# What Does a Cyclopropane Synthase Fragment Ask of a Nanobody?

One isoleucine on a target helix holds this site together: five side chains of the starting nanobody meet there. Around it lie more greasy residues, two glutamates on the same helix, and an arginine at the chain's end. The target is a bacterial cyclopropane-fatty-acyl-phospholipid synthase, perhaps only one domain of it.

Target sequence: MGVDYQKITEEILELAGMKINGSAPWDIQVHNKEFFKRVISEGELGIGESYVDGWWDAEKIESIYR

Starting nanobody: QVQLQESGGGLVQAGGSLRLTCALSERTDSTLVLGWFRQPPGKEREFVASLIVIFGLIHYTDSVKGRFTISRDNAENTLYLQMNSLKTEDTAVYYCAALVLLDRRTGEVKKYWGQGTQVTVSS

Binder residues are numbered straight along the chain shown, not by an antibody scheme. The isoleucine is target Ile12; the glutamates are Glu11 and Glu14; the arginine is Arg66. Every structure and ranking below is calculated, and none was tested at the bench.

Each candidate alters the incumbent, the best-ranked design so far. At first, that is the starting nanobody.

## Candidate 1

What happens when CDR2 takes Ile54Phe/Leu57Gly/Ile58Pro and CDR3 takes Gly107Phe?

Result: this candidate ranks far lower, so the incumbent stays. Ile54 touches target Ile12 and Ile40 and pairs backbone to backbone with Glu44, while Ile58 lies on Arg66. Leu57 and Gly107 make only slight contact. No reliable arrangement is predicted for the changed binder. Proline restricts the backbone, which may hurt at 58, but four changes came together.

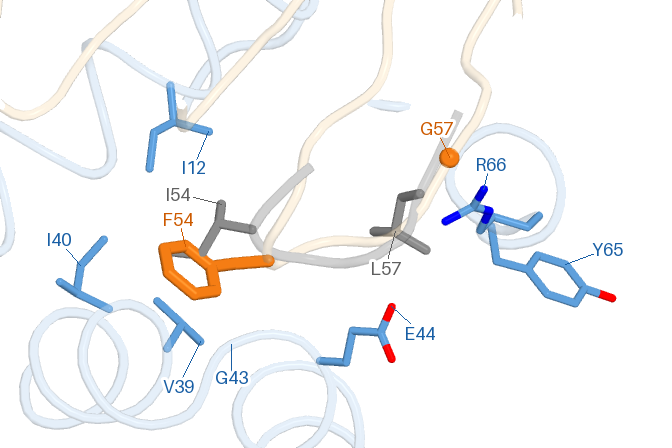
Ile54Phe and Leu57Gly laid onto the earlier design's pose, with old side chains gray, new ones orange, and target Ile12, Val39, Ile40, Gly43, Glu44, Tyr65 and Arg66 blue. Here and below, any dashes link polar atoms that lie close in one sampled model; some don't hold up in repeat predictions, and the text doesn't count them.

## Candidate 2

Can CDR1 carry a charge while CDR2 is reshaped? The changes are Val33Arg/Ser50Thr/Leu57Ala/His59Phe.

Result: it is expected to be a much weaker binder, and the incumbent is kept. Val33 sits on Ile12 and Leu15, Ser50 hydrogen-bonds through its side chain to the backbone of Ala16, and His59 covers Gly17, Met18 and Trp26. None of these contacts can be confirmed in the new model. Arginine's charge is probably unwelcome beside Ile12 and Leu15, though the other changes may share the blame.

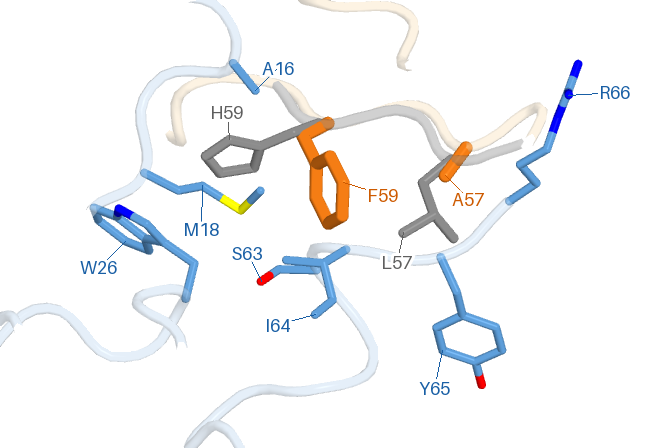
His59Phe and Leu57Ala laid onto the earlier design's pose, near target Ala16, Met18, Trp26, Ser63, Ile64, Tyr65 and Arg66.

## Candidate 3

Leu32Tyr/Leu99Ile gives CDR1 a ring and CDR3 a differently branched side chain. Does the site accept both?

Result: the pair ranks far lower and is dropped. Both leucines rest on Ile12, and Leu99 also reaches Glu11. The model finds no dependable placement for the replacements. Tyrosine's extra bulk and hydroxyl may suit Ile12 poorly; the contacts do not show which change matters more.

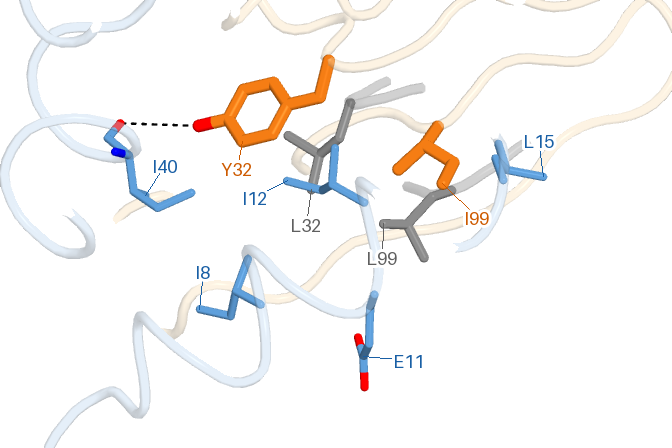
Leu99Ile and Leu32Tyr beside target Ile8, Glu11, Ile12, Leu15 and Ile40.

## Candidate 4

In CDR2, Ile52Pro/His59Arg swaps in one rigid residue and one long, charged one. Is that an improvement?

Result: a much weaker binder is expected, and the incumbent stands. Ile52 covers Ala16, and His59 covers Gly17, Met18 and Trp26. With the changes in place, the interface is no longer predicted with confidence. Proline's rigidity may disturb the loop at 52, but His59Arg could be equally at fault.

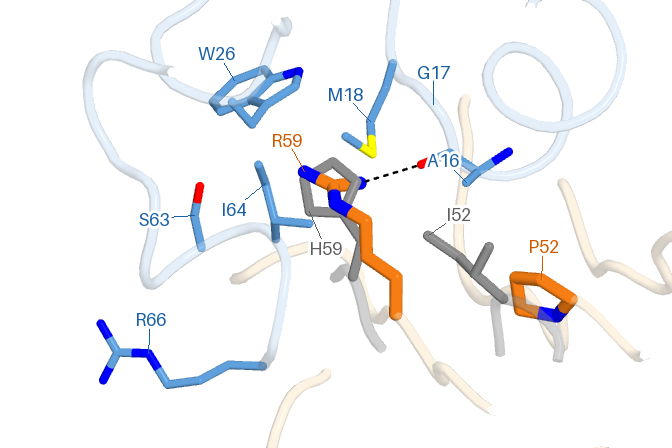
His59Arg and Ile52Pro near target Ala16, Gly17, Met18, Trp26, Ser63, Ile64 and Arg66.

## Candidate 5

Would neighboring CDR2 positions gain from Leu57Arg/Ile58Pro, a charge followed by a proline?

Result: no gain is predicted; the candidate ranks far lower and the incumbent remains. Leu57 only grazes target Ile64, whereas Ile58 lies against Arg66. Neither new residue has a trustworthy position. Arginine would bring a positive charge close to another one, Arg66, which may be unfavorable, but its effect cannot be separated from proline's.

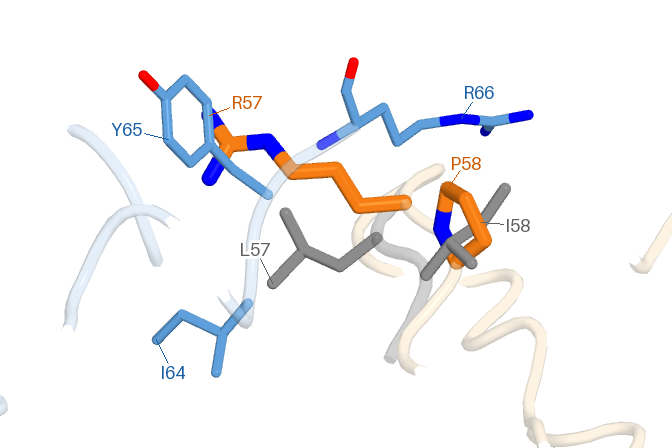
Leu57Arg and Ile58Pro laid onto the earlier design's pose, near target Ile64, Tyr65 and Arg66.

## Candidate 6

Ile58Pro can also be tried with three CDR3 changes, Ala98Pro/Arg105Tyr/Lys111Trp. Does this setting suit it?

Result: the incumbent survives, because this candidate ranks far lower. Ile58 meets Arg66 and Lys111 lies along Leu15, while Ala98 and Arg105 have only marginal contact with Leu15 and Val3. The model gives no clear account of the replacements. Two prolines may constrain two loops at once, though the tyrosine and tryptophan are not cleared.

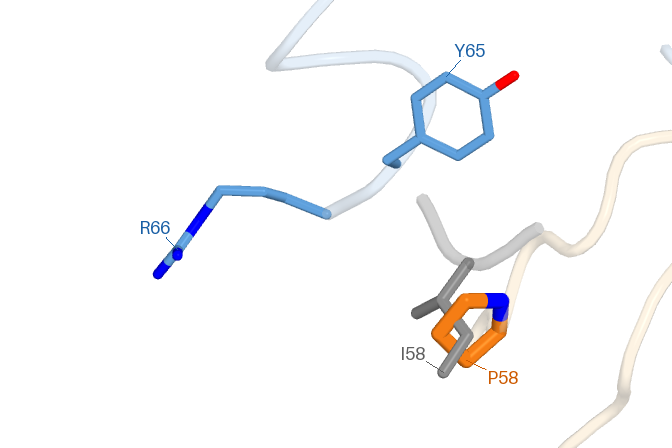
Ile58Pro near target Tyr65 and Arg66.

## Candidate 7

Ile54Leu/Leu99Phe keeps both positions greasy, one in CDR2 and one in CDR3. Is greasiness enough?

Result: apparently not, since the pair is expected to bind much more weakly and is not carried forward. Ile54 touches Ile12 and Ile40 and shares a backbone hydrogen bond with Glu44; Leu99 touches Glu11 and Ile12. Their replacements cannot be placed reliably. Phenylalanine may be too large at 99, but the contacts leave the cause open.

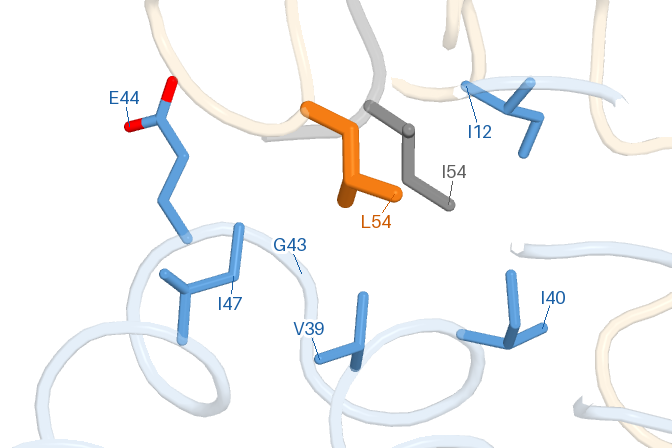
Ile54Leu near target Ile12, Val39, Ile40, Gly43, Glu44 and Ile47.

## Candidate 8

Can two aromatic rings, Leu32Phe in CDR1 and Ser50Trp in CDR2, add useful surface?

Result: this candidate ranks far lower, leaving the incumbent in place. Leu32 covers Ile12. Ser50 is small, lies on Ala16 and hydrogen-bonds to that residue's backbone. No convincing interface is predicted with the rings present. Tryptophan is much larger than serine and may crowd Ala16, although Leu32Phe might contribute to the loss.

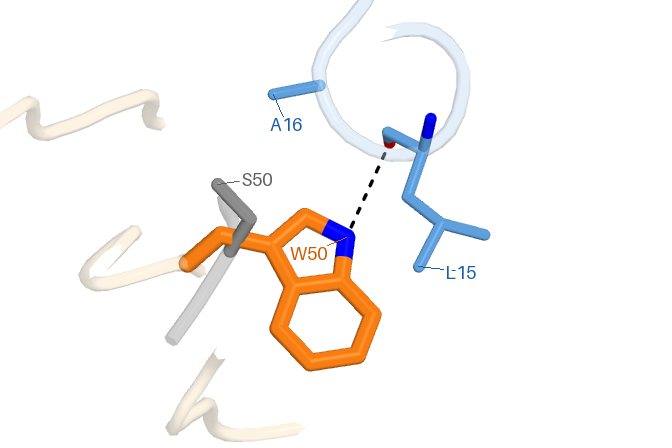
Ser50Trp beside target Leu15 and Ala16.

## Candidate 9

What if CDR1 takes Leu32Met while CDR2 takes Ser50Arg/Phe55Tyr/Leu57Ser?

Result: the combination is expected to be a much weaker binder and is set aside. Phe55 fills a greasy patch of Ile12, Val39 and Ile47; Leu32 also meets Ile12, Ser50 holds Ala16, and Leu57 skims Ile64. The new arrangement is too uncertain to read. Arginine is large and charged where serine was small, a likely problem, but not one this group of four can prove.

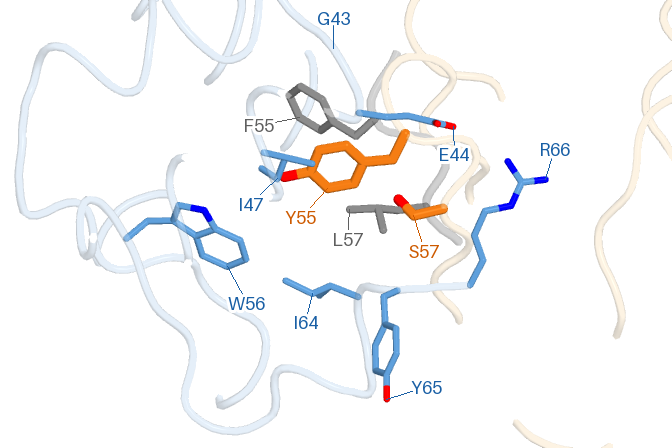
Phe55Tyr and Leu57Ser laid onto the earlier design's pose, near target Gly43, Glu44, Ile47, Trp56, Ile64, Tyr65 and Arg66.

## Candidate 10

Leu57Met/Ile58Tyr places a long, flexible side chain beside an aromatic one in CDR2. How does the site respond?

Result: this candidate ranks far higher and becomes the incumbent. Leu57 had barely reached Ile64; Met57 now rests on Ile47, Ile64 and Tyr65. Tyr58 keeps the contact with Arg66 that Ile58 had, and the unchanged His59 gains Ile64. Methionine's greater reach may explain the added greasy contact, but the two changes arrived together.

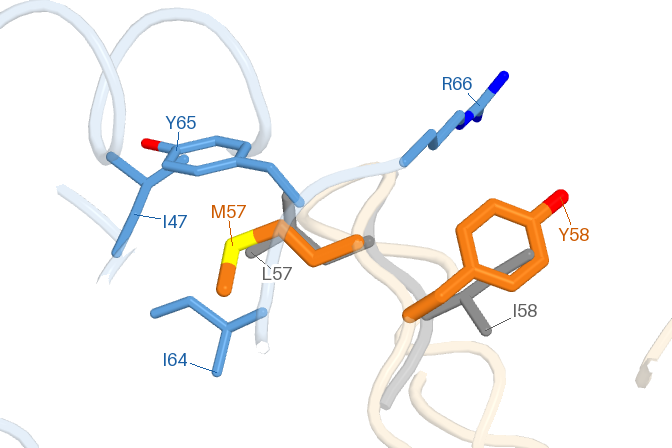
Leu57Met and Ile58Tyr near target Ile47, Ile64, Tyr65 and Arg66.

## Candidate 11

Starting from that design, does Phe55Tyr in CDR2 work when paired with Lys111Val in CDR3?

Result: a much weaker binder is expected, so the incumbent does not change. Phe55 touches Ile12, Val39, Gly43 and Ile47, and Lys111 lies on Leu15. Neither replacement has a dependable pose. Tyrosine adds a polar hydroxyl to a largely greasy patch, which may be costly, but the loss of lysine cannot be ruled out as the cause.

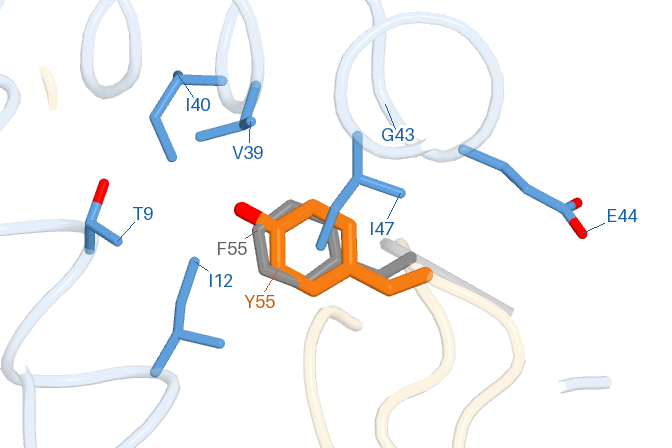
Phe55Tyr near target Thr9, Ile12, Val39, Ile40, Gly43, Glu44 and Ile47.

## Candidate 12

In CDR3, Ala98Pro/Leu99Gln combines a rigid residue with a polar, uncharged one. Can the loop absorb both?

Result: it ranks far lower, and the incumbent holds. Ala98 has slight contact with Leu15, while Leu99 lies on Glu11 and Ile12. The model offers no settled position for either new residue. Proline may force the loop out of shape, but glutamine could also be responsible.

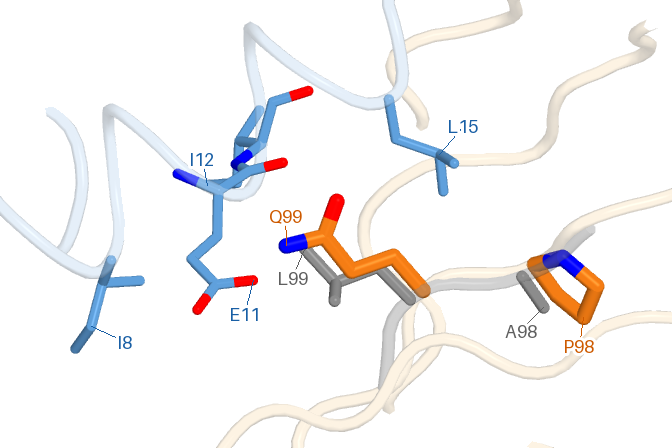
Leu99Gln and Ala98Pro laid onto the earlier design's pose, near target Ile8, Glu11, Ile12 and Leu15.

## Candidate 13

Tyr58Ile returns one CDR2 position to its starting residue, while Val109Thr adds a hydroxyl to CDR3. What does the pair do?

Result: this candidate ranks higher, a plain improvement, and is the new incumbent. Ile58 still covers Arg66. Val109 had lain on Glu11; Thr109 hydrogen-bonds to Glu11 and also touches Ile8. Elsewhere, Ile54 loses Ile12. Threonine's polarity probably suits the glutamate, but the gain belongs to the pair.

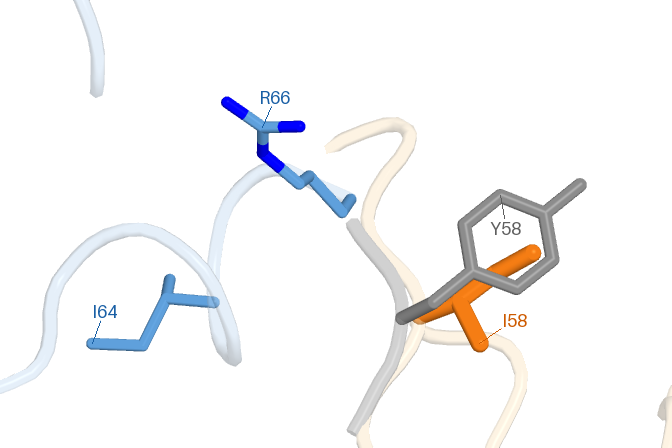
Tyr58Ile near target Ile64 and Arg66.

## Candidate 14

Is a smaller greasy residue sufficient at 55, with a polar neighbor at 58? The CDR2 changes are Phe55Leu/Ile58Asn.

Result: the candidate is expected to be a much weaker binder and is rejected. Leu55 keeps Val39 and Ile47 but loses Ile12 and Gly43. Asn58 still touches Arg66 and gains a backbone-to-backbone hydrogen bond with Ile64. A few other contacts appear, yet Lys111 loses its salt bridge with Glu14 and Thr109 loses Ile8. Leucine is probably too small to replace the phenylalanine fully.

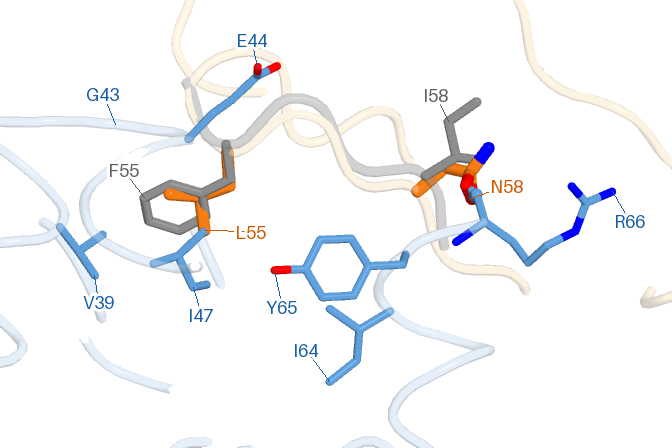
Phe55Leu and Ile58Asn near target Val39, Gly43, Glu44, Ile47, Ile64, Tyr65 and Arg66.

## Candidate 15

Val33Ala trims CDR1, Ile54Leu reshapes CDR2, and Thr106Gly/Gly107Phe alters CDR3. Does the exchange pay?

Result: this candidate ranks lower, by a plain margin, and the incumbent stays. Ala33 keeps Leu15 but loses Ile12. Leu54 retains Ile40 and the backbone pairing with Glu44, and adds Gly43. Phe107 gains Val3, Ile8 and Ile40, while Gly106 still only brushes Val3. Alanine's smaller size may explain the lost Ile12 contact; the new phenylalanine contacts do not rescue the ranking.

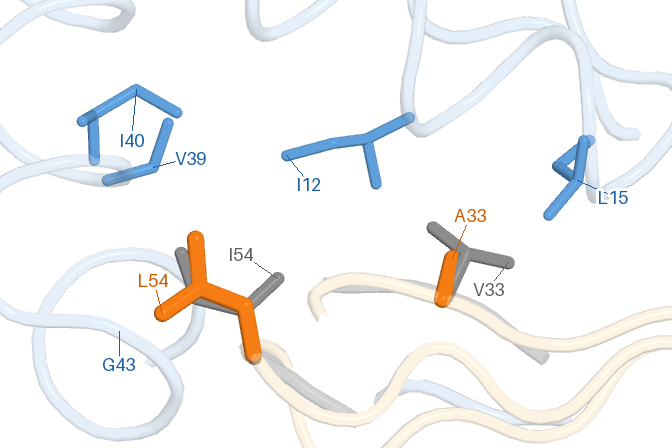
Ile54Leu and Val33Ala near target Ile12, Leu15, Val39, Ile40 and Gly43.

## Candidate 16

Now four CDR3 changes arrive together: Leu99Arg/Val100Ile/Arg104Thr/Arg105Thr. Is this a good redistribution of charge?

Result: it ranks higher, again by a plain margin, and becomes the incumbent. Leu99 had touched Glu11 and Ile12. Arg99 keeps Glu11 and forms a salt bridge with Glu14, while Ile54 recovers Ile12. Position 100 has no lasting target contact, and 104 and 105 only brush Val3. Opposite charges probably favor Arg99, though the other three changes may help.

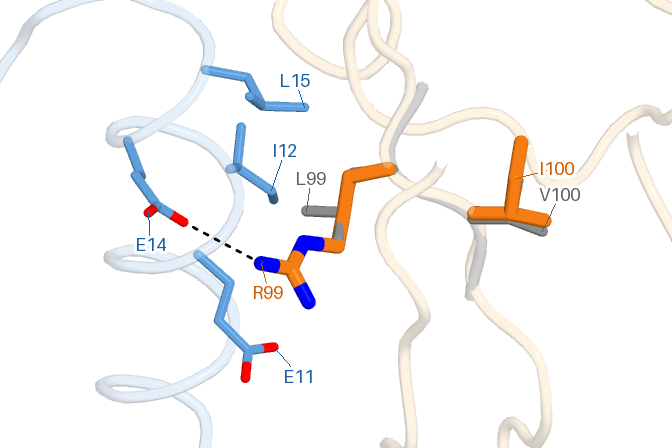
Leu99Arg and Val100Ile near target Glu11, Ile12, Glu14 and Leu15.

## Candidate 17

With that arginine in place, can CDR3 spare its lysine? The changes are Thr106Met/Lys111Val.

Result: the pair is expected to be a much weaker binder, and the incumbent is retained. Val111 still covers Leu15 but loses the salt bridge that Lys111 makes with Glu14. Met106, like Thr106, hardly meets Val3. Arg99 gains a hydrogen bond to the backbone of Glu11, while binder Asp62 loses its salt bridge with target Lys60. Valine has no charge to offer Glu14, a likely part of the loss.

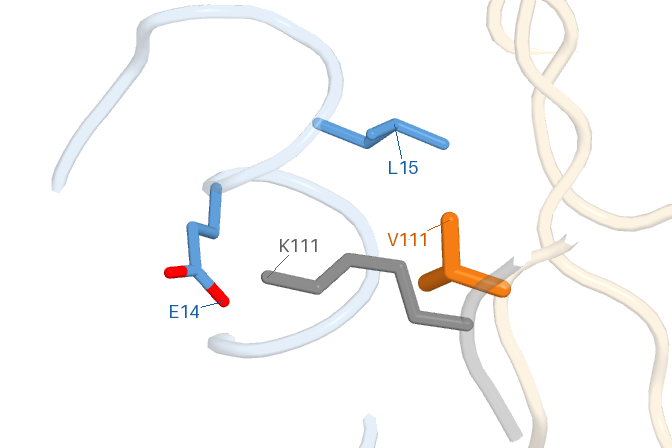
Lys111Val near target Glu14 and Leu15.

## Candidate 18

Ile54Tyr/His59Glu brings a ring and a negative charge into CDR2. Do they fit?

Result: the candidate ranks far lower and is not adopted. Ile54 touches Ile12 and Ile40 and pairs through the backbone with Glu44. His59 hydrogen-bonds through its side chain to the backbone of Ala16 and covers Met18, Trp26 and Ile64. The model cannot settle the replacements. Glutamate's charge may be ill-suited to those greasy neighbors, but tyrosine may also do harm.

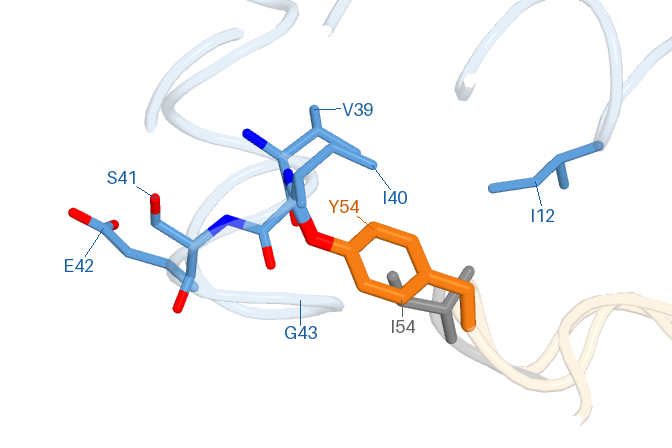
Ile54Tyr near target Ile12, Val39, Ile40, Ser41, Glu42 and Gly43.

## Candidate 19

Finally, CDR1 takes Val33Ala/Gly35Tyr and CDR3 takes Ala97Ser/Thr105Met. Is there room?

Result: a much weaker binder is expected, so the incumbent is unchanged. Val33 covers Ile12 and Leu15, Ala97 covers Leu15, and Gly35 and Thr105 make only faint contact with Leu15 and Val3. No sound pose emerges. Replacing glycine with tyrosine adds much bulk near Leu15, a plausible cause among four changes.

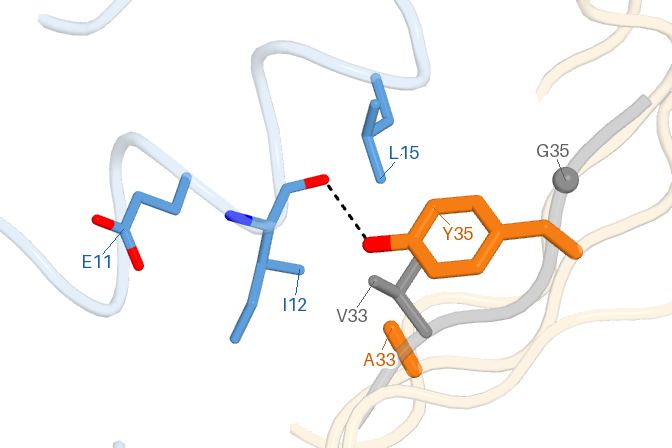
Gly35Tyr and Val33Ala near target Glu11, Ile12 and Leu15.

## The best design

The best-ranked design is candidate 16, predicted to bind far better than the starting nanobody. It carries Leu57Met/Leu99Arg/Val100Ile/Arg104Thr/Arg105Thr/Val109Thr.

Final sequence: QVQLQESGGGLVQAGGSLRLTCALSERTDSTLVLGWFRQPPGKEREFVASLIVIFGMIHYTDSVKGRFTISRDNAENTLYLQMNSLKTEDTAVYYCAARILLDTTTGETKKYWGQGTQVTVSS

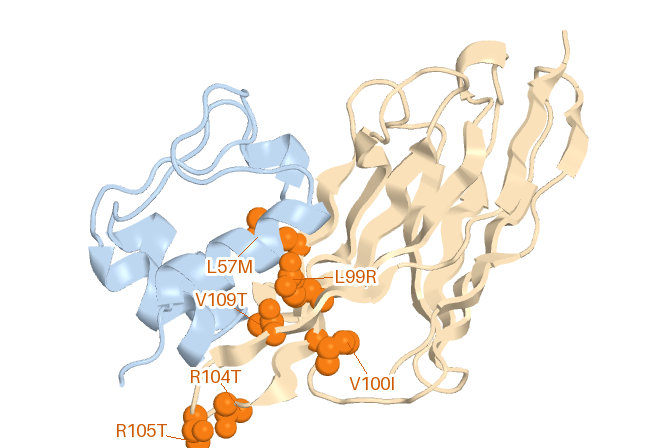
The whole final complex, with the target pale blue, the binder pale orange, and side chains that differ from the start shown as orange spheres.

## What this target wants from a binder

The predictions favor a greasy center with charged and polar contacts at its edge. Around target Ile12, Leu15 and Ile40, they favor keeping binder Leu32, Val33 and Ile54. Phe55 suits the patch formed by Ile12, Val39, Gly43 and Ile47; neither tyrosine nor leucine replaced it successfully, though always alongside other changes.

Near Ala16, Ser50 is best kept small, and Ile52 is best left alone. His59 combines a hydrogen bond to Ala16's backbone with cover over Met18, Trp26 and Ile64; phenylalanine, arginine and glutamate all appeared in losing combinations. At 57, methionine's long, greasy side chain looks useful against Ile47 and Ile64. At 58, isoleucine covers Arg66; tyrosine was also tolerated, while proline and asparagine appeared only in losing designs.

The glutamates call for a different chemistry. Arg99 and Lys111 can pair with Glu14, and Thr109 can hydrogen-bond to Glu11. Binder Asp62 adds a salt bridge with target Lys60.

The predictions advise against proline at 52, 58 or 98, large residues at 50, and loss of the positive charge at 111. These remain cautions rather than rules, because every candidate combined several changes and no single one was isolated.